User: The target is an inhibitor I9 domain-containing protein from Colletotrichum: MGEKFIVEFGSAKDEDRETLVGKLTADGRTKVVKRFDHVIFSGVVIETENQNIDTLRALPHVGNVWPSRNEGLLTQLGGTGS

The starting design is a 74-residue minibinder: SPDNMSVGDFEAIRREIERFARLSGSKEVIYIAEIFSEALEALRIQPGNKILKRRLMRVYRYFLSVKRVILNNQ

Co-folded model of the target and the binder:
């Protein structure tokens, strides 16, 4: 189980977005958990064993990068976490 | 201004969006709820992050516009 990040696409071009997703997943230690292609938000949620905020921001075609956690989903189960 | 809102304020908004997603069954609202929830998880790590707060408020304003359209189509 790796660290979770939200990685915003920095480019509207489909080719650039696919290049970024390919670079993120190439080593097999980062996976795309969700992808959003929406007017209000375009980007991916990733889980990674080896990337961090600095290495993600250094990738081409990246907009904002935010660390994230799964705590919100776990708290929806009631009483199992808090 | 969203800059002075707490994580708790945004949590209340998340619940409002998710309630309407459940009541309406709208795939668009469900998708908005997912986007909002992911950004809110990031805000919990950085509760003072004004960029995230402004983004969350933009998502909420978009939700309100979609909700209005759905309700007007009744």
């Amino acid at each position: 189980m790796g660290e979770k990040f939200i990685v915003e696409f920095g480019s509207a071009k489909d080719e650039d977005r696919e290049t970024l997703v390919g670079k993120l997943t190439a080593d097999g230690r980062t996976k795309v958990v969700k992808r959003f292609d929406h007017v209000i938000f375009s980007g991916v949620v990733i889980e990674t064993e080896n990337q961090n905020i600095d290495t993600l921001r250094a990738l081409p075609h990246v907009g904002n990068v935010w660390p994230s956690r799964n705590e919100g989903l776990l708290t929806q189960l009631g009483g199992t976490g808090s | 201004s969203p800059d002075n809102m707490s994580v708790g304020d945004f949590e209340a908004i998340r619940r409002e969006i998710e309630r309407f997603a459940r009541l309406s069954g709208s795939k668009e609202v469900i998708y908005i709820a997912e986007i909002f929830s992911e950004a809110l998880e990031a805000l919990r790590i950085q509760p003072g992050n004004k960029i995230l707060k402004r983004r969350l408020m933009r998502v909420y304003r978009y939700f309100l516009s979609v909700k209005r359209v759905i309700l007007n189509n009744q």

Where do they meet?

Model: The binder's second and third helices lie against target strands carrying E8, K34, F36, H38, F41 and W66, and loops carrying I40 and R69. All structures and binding effects here come from computation, not measurement. Each step is compared with the baseline, the best design so far.

User: Binder L52, in helix 3, rests on target W66. How does L52V rate as a change to binding?

Model: Very harmful, the prediction suggests. No reliable bound arrangement emerges, so there are no contacts to interpret. Valine may be too short to cover the tryptophan.

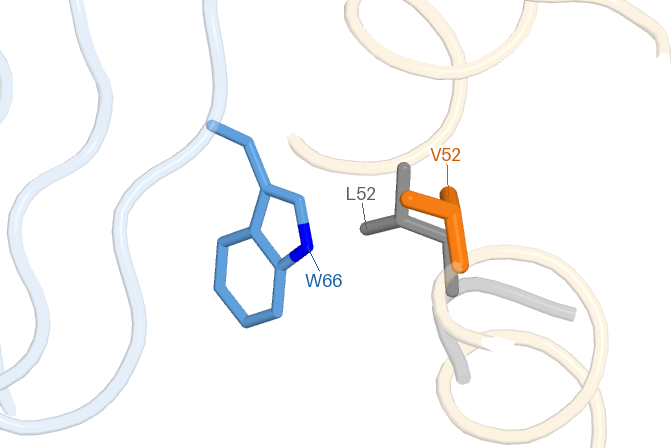
L52V is shown beside target W66, with the old side chain gray, the new one orange and the target blue. Only one of the repeated predictions is pictured each time, with dashes for its possible hydrogen bonds; the text counts only contacts that most of the models share.

User: Binder E41, in helix 2, touches target R69. Would E41V make a poorer binder?

Model: Yes, a far poorer one is predicted, again without a dependable pose. A greasy, beta-branched residue may suit neither the helix nor its polar neighbour.

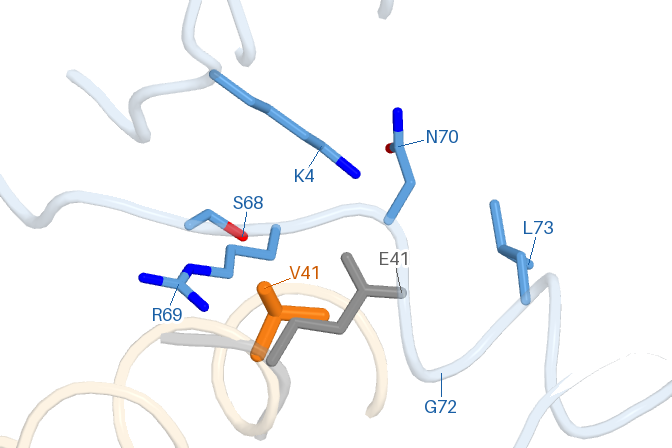
E41V is overlaid on the earlier pose, near target S68, R69 and N70.

User: Binder Y31, in helix 2, lies against target F36 and H38 and hydrogen-bonds to the D37 backbone. Is Y31W tolerated without loss of affinity?

Model: No, predicted affinity drops. Tryptophan keeps only the F36 contact, and binder E38 loses its salt bridge to target K4. Tyrosine's hydroxyl probably helps seat the ring.

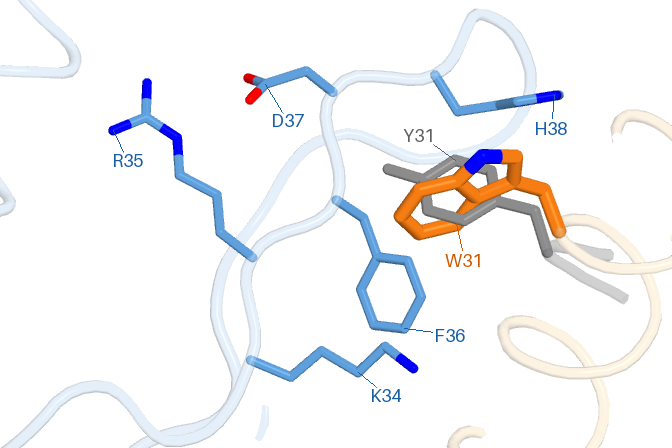
Y31W is shown with target F36, D37 and H38.

User: Binder N49, in a loop, grazes target W66. Is N49F likely to strengthen binding?

Model: No, it is expected to weaken it. Phenylalanine does settle against W66, so the contacts leave the loss unexplained.

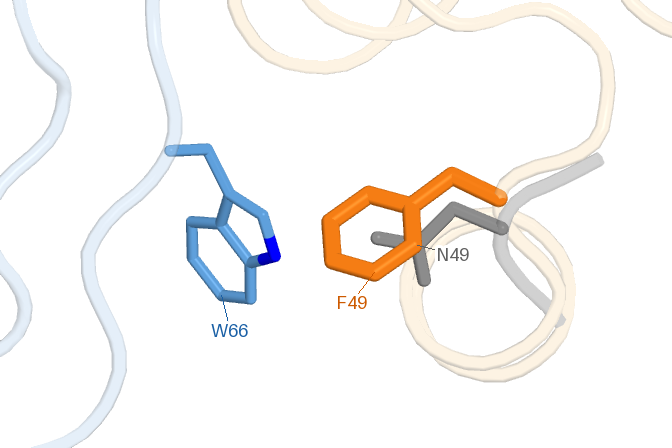
N49F is shown beside target W66.

User: Binder R55, in helix 3, forms a salt bridge with target E8. What is the net effect of R55Y?

Model: A large loss in computed binding. Tyrosine trades the bridge for contact with target W66. The missing bridge need not be the cause, as tyrosine itself may fit badly here.

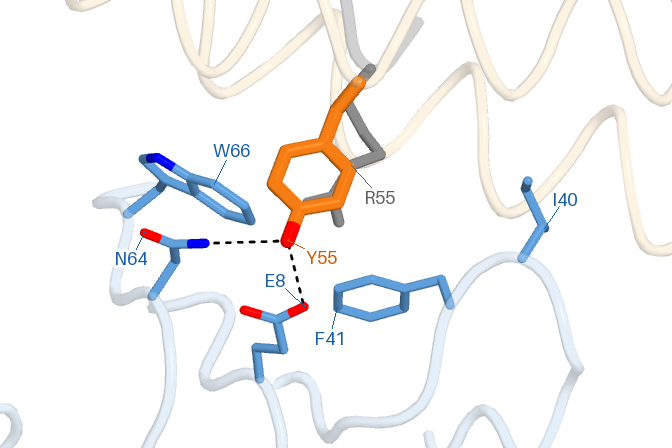
R55Y is shown with target E8, F41 and W66.

User: Binder R58, also in helix 3, leans on target I40. What does R58K do to the strength of the complex?

Model: Nothing notable is predicted, and the starting design remains the baseline. Lysine makes no lasting target contact, and binder E38 loses its bridge to target K34, apparently at little cost.

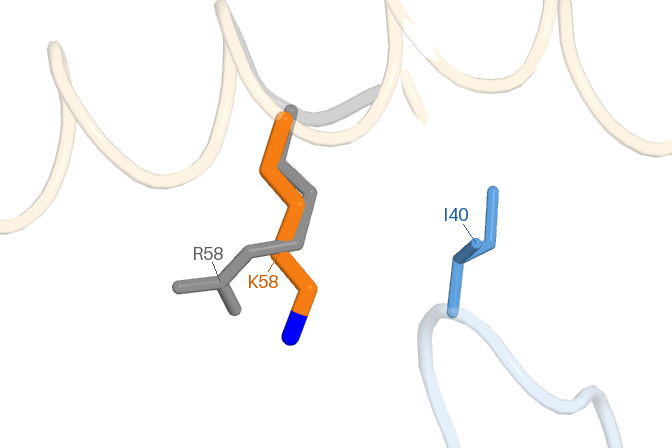
R58K is shown beside target I40.

User: Back at binder E41, against target R69, how does E41N rate?

Model: Beneficial, by prediction, and it joins the baseline. Asparagine still touches R69, so the contacts offer no clear reason. A compact, uncharged polar side chain may suit this edge of the site.

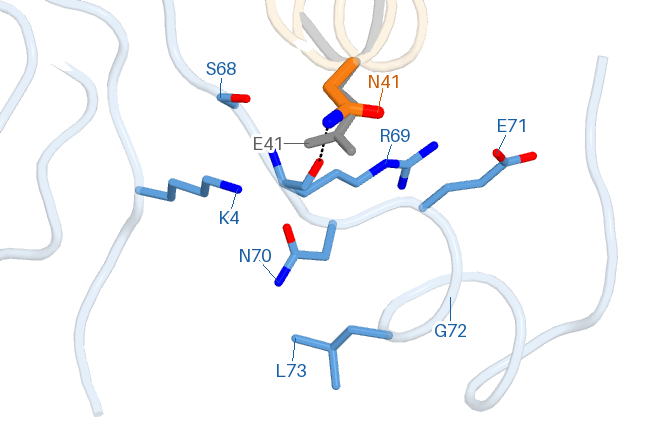
E41N is shown with target S68, R69 and E71.

User: Binder Y62, in helix 3, covers target H38, V39 and I40. Suppose Y62N is present. Is the binder poorer?

Model: Yes, it is modelled as poorer. Asparagine reaches only I40, and binder R44 loses its salt bridge to target E71. The small side chain probably leaves too much of the patch uncovered.

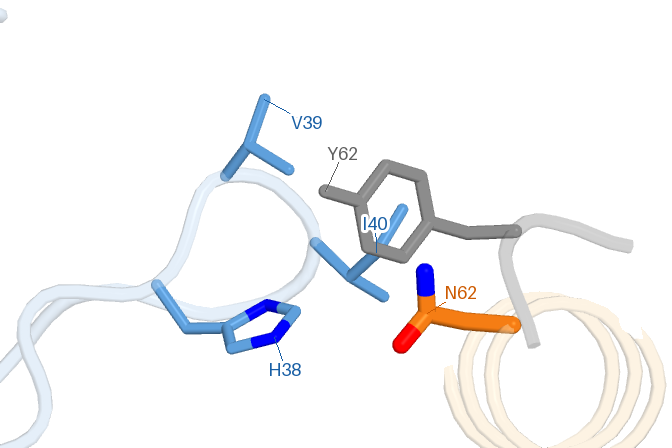
Y62N is shown with target H38, V39 and I40.

User: Binder E34, in helix 2, pairs with target K34 and touches F36. Is E34D tolerated?

Model: Yes, and predicted affinity even improves, so the baseline becomes E41N+E34D. Aspartate keeps both interactions, and both it and binder E38 now nestle against target K34. The shorter acid may hold the lysine more snugly.

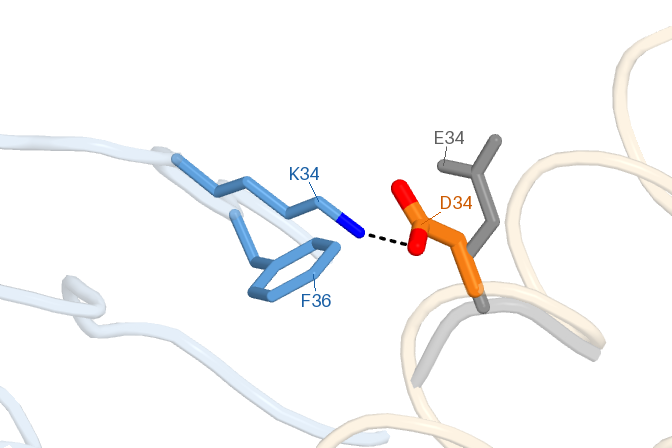
E34D is shown with target K34 and F36.

User: Binder N41 now touches target R69 and hydrogen-bonds to its backbone. Is N41R likely to strengthen binding?

Model: No, weaker binding is predicted. Arginine loses the hydrogen bond and only brushes target S68 and R69, though binder R55 gains contact with target W66. A long, positive side chain probably sits poorly beside another arginine.

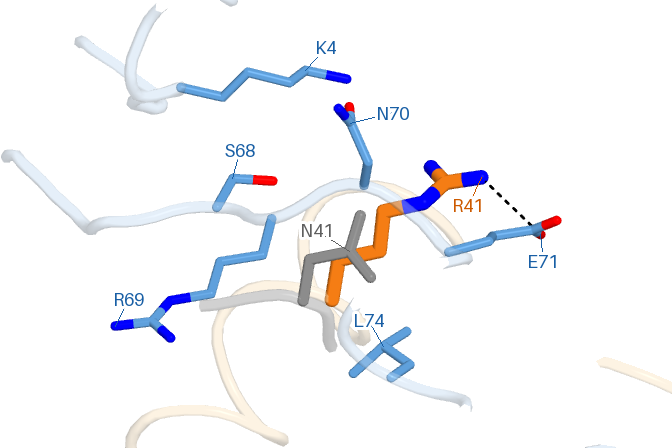
N41R is shown with target K4, S68 and R69.

User: Binder Y62 still spans target H38, V39 and I40. What is the net effect of Y62F?

Model: A large predicted loss, with no trustworthy pose. Only the hydroxyl is removed, which suggests it matters, although the baseline contacts do not show why.

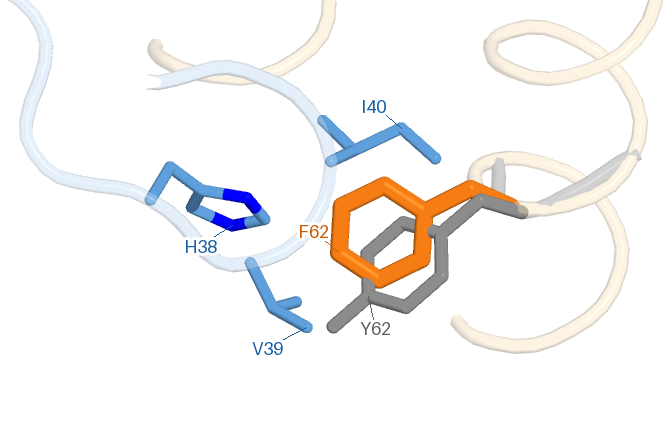
Y62F is overlaid on the earlier pose, with target H38, V39 and I40.

User: Binder E38, in helix 2, bridges to target K4 and K34 and lies on F36 and V45. What does E38I do to the complex?

Model: It is predicted to weaken it greatly. Isoleucine touches target I6, F36 and V45, but both salt bridges go, and binder N41 lets go of target R69. Hydrophobic contact apparently cannot replace charge pairing beside these lysines.

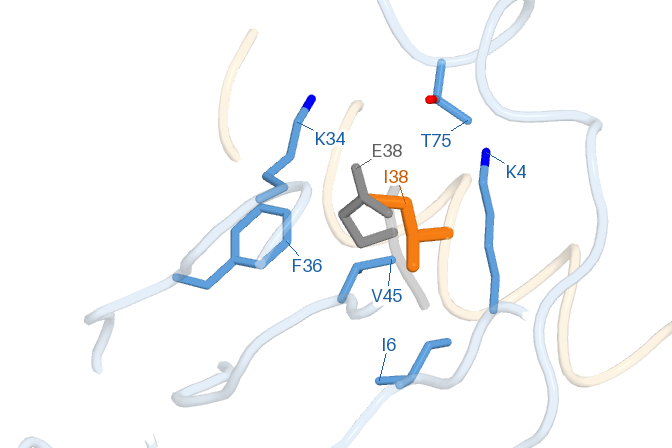
E38I is shown with target K4, I6, K34, F36 and V45.

User: How does Y62I rate, at the binder tyrosine over target H38, V39 and I40?

Model: Very harmful, as modelled. Isoleucine retains only I40. Binder I32 and Q46 pick up target I40 and P67 respectively, while binder R58 leaves I40. A branched aliphatic group seems a poor substitute for the flat, polar-tipped ring.

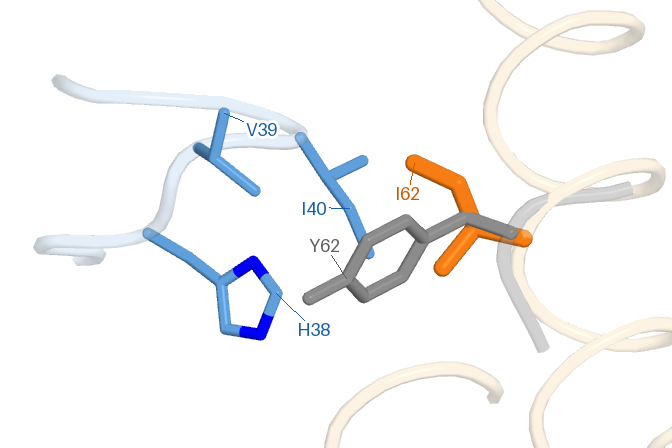
Y62I is shown with target H38, V39 and I40.

User: Binder A39, in helix 2, hardly reaches target I6. Would A39L make a poorer binder?

Model: No, a better one is predicted, and the replacement is carried forward. Leucine meets target F41 and W66, probably filling space that alanine leaves empty. Binder R58 gains a hydrogen bond to the target I40 backbone, while binder I35 loses contact with I40 and binder N41 loses its hydrogen bond to target R69.

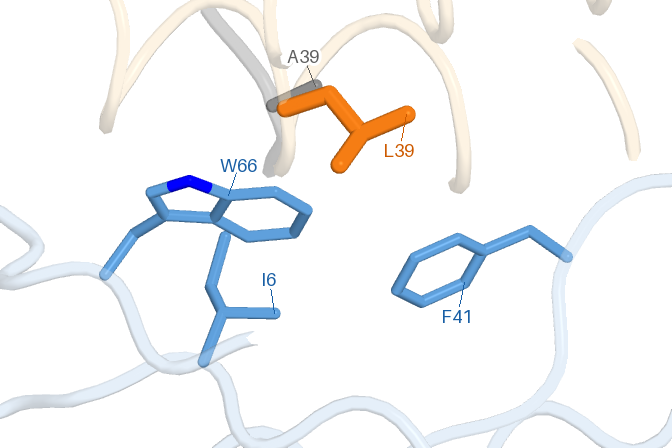
A39L is shown with target I6, F41 and W66.

User: Binder N49 still skims target W66. Is N49S tolerated?

Model: Yes, with computed affinity about unchanged, so the baseline stays. Serine is just as marginal against W66, suggesting that this position adds little to the interface.

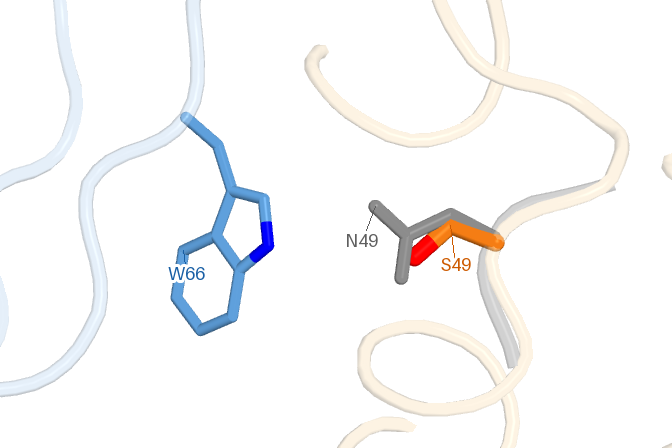
N49S is shown beside target W66.

User: Binder V59, in helix 3, sits on target I40. Is V59Y likely to strengthen binding?

Model: No, it is expected to weaken it. Tyrosine touches target I40 and F41 and hydrogen-bonds to the I40 backbone, and binder L39 reaches target I6. However, binder R58 loses its hold on I40. The larger ring may crowd a spot that valine already fits.

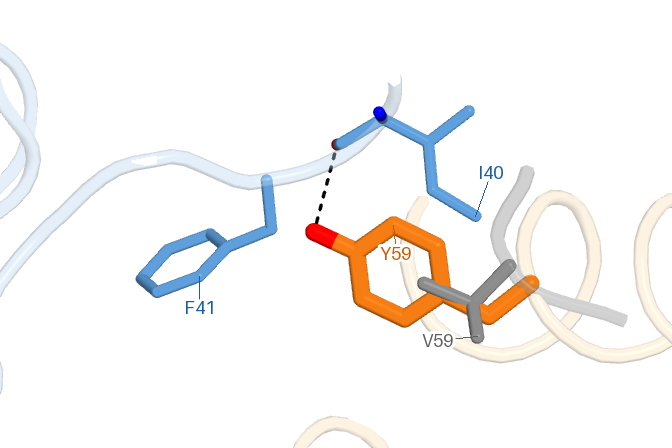
V59Y is shown with target I40 and F41.

User: Binder R55 remains paired with target E8. What is the net effect of R55F?

Model: Essentially none is predicted, and it is not kept. Phenylalanine lies against target E8, F41 and W66 without the salt bridge. Tyrosine's poor showing might reflect its hydroxyl, though that step has a different baseline.

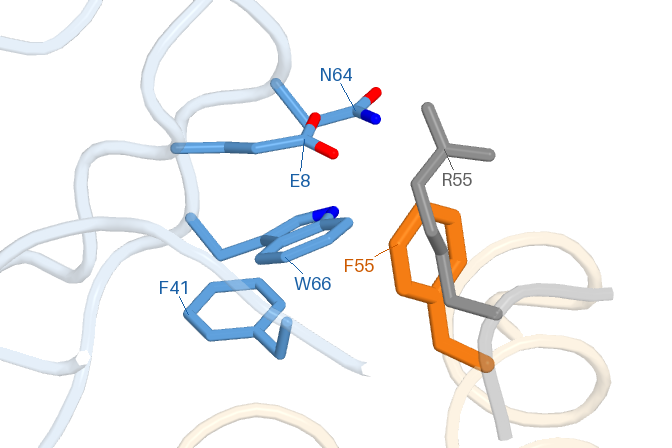
R55F is shown with target E8, F41 and W66.

User: What does R55A, at that same partner of target E8, do to the strength of the complex?

Model: Nothing notable, as computed, and the baseline holds. Alanine makes no stable target contact, and binder R58 disengages from target I40. The bridge to E8 therefore looks dispensable in this design.

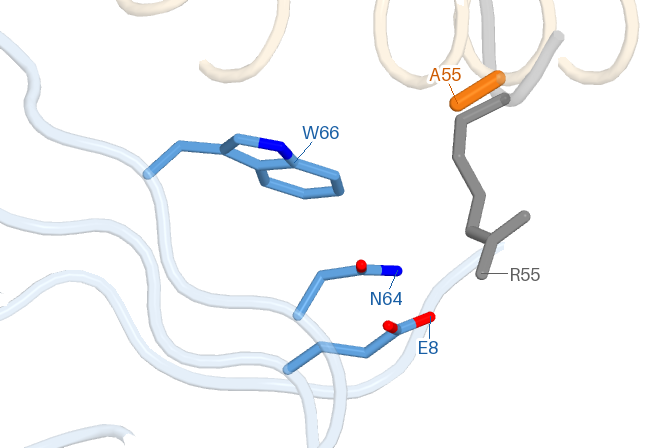
R55A is shown with target E8, N64 and W66.

User: Binder I35, in helix 2, sits among target F36, H38 and F41. How does I35Y rate?

Model: Very harmful, by prediction. Tyrosine keeps F36 and F41 and hydrogen-bonds to target E8, but leaves H38. Binder Y62 gains a hydrogen bond to target H38, while binder L39 and R58 lose target F41 and I40 respectively. The extra bulk probably disrupts the central packing.

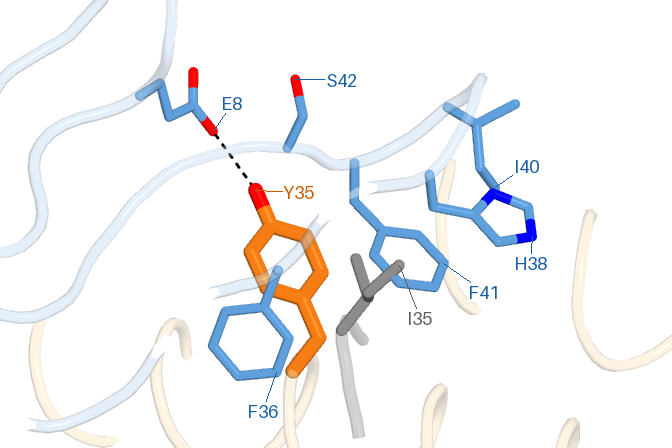
I35Y is shown with target E8, F36, H38 and F41.

User: Which design comes out best overall?

Model: E34D+A39L+E41N, which has a confidently modelled interface and is predicted to bind far better than the start. Its sequence is: SPDNMSVGDFEAIRREIERFARLSGSKEVIYIADIFSELLNALRIQPGNKILKRRLMRVYRYFLSVKRVILNNQ

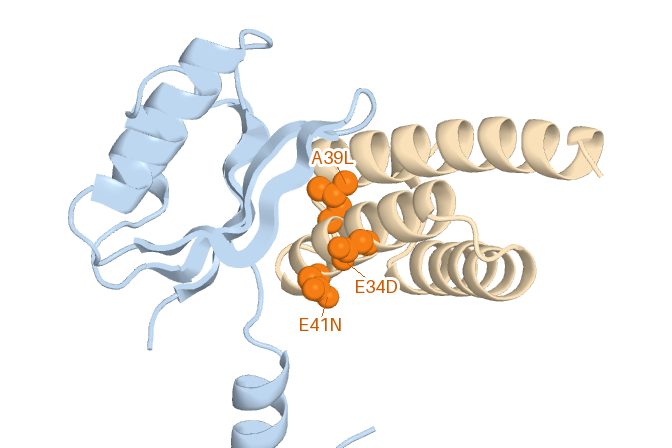
The final complex is shown with the target pale blue, the binder pale orange and the side chains from E34D+A39L+E41N as orange spheres.

User: What does this target want from a binder?

Model: The predictions favor medium-sized aliphatic side chains on its hydrophobic face: binder I35 among target F36, H38 and F41, binder L39 on F41 and W66, binder L52 on W66, and binder V59 on I40. Beside them, they favor tyrosines at binder positions 31 and 62, flanking target H38, and the binder acids D34 and E38 around target K34. At binder position 41, asparagine fares best of those tried, although it has no steady target contact in the final model.

Binder positions 49, 55 and 58 allow some variation, though not phenylalanine at 49 or tyrosine at 55. The predictions also argue against replacing either interface tyrosine, shortening L52, trading E38 for a hydrophobic residue, placing valine or arginine at 41, or forcing a large ring into 35 or 59, even when it brings a new hydrogen bond.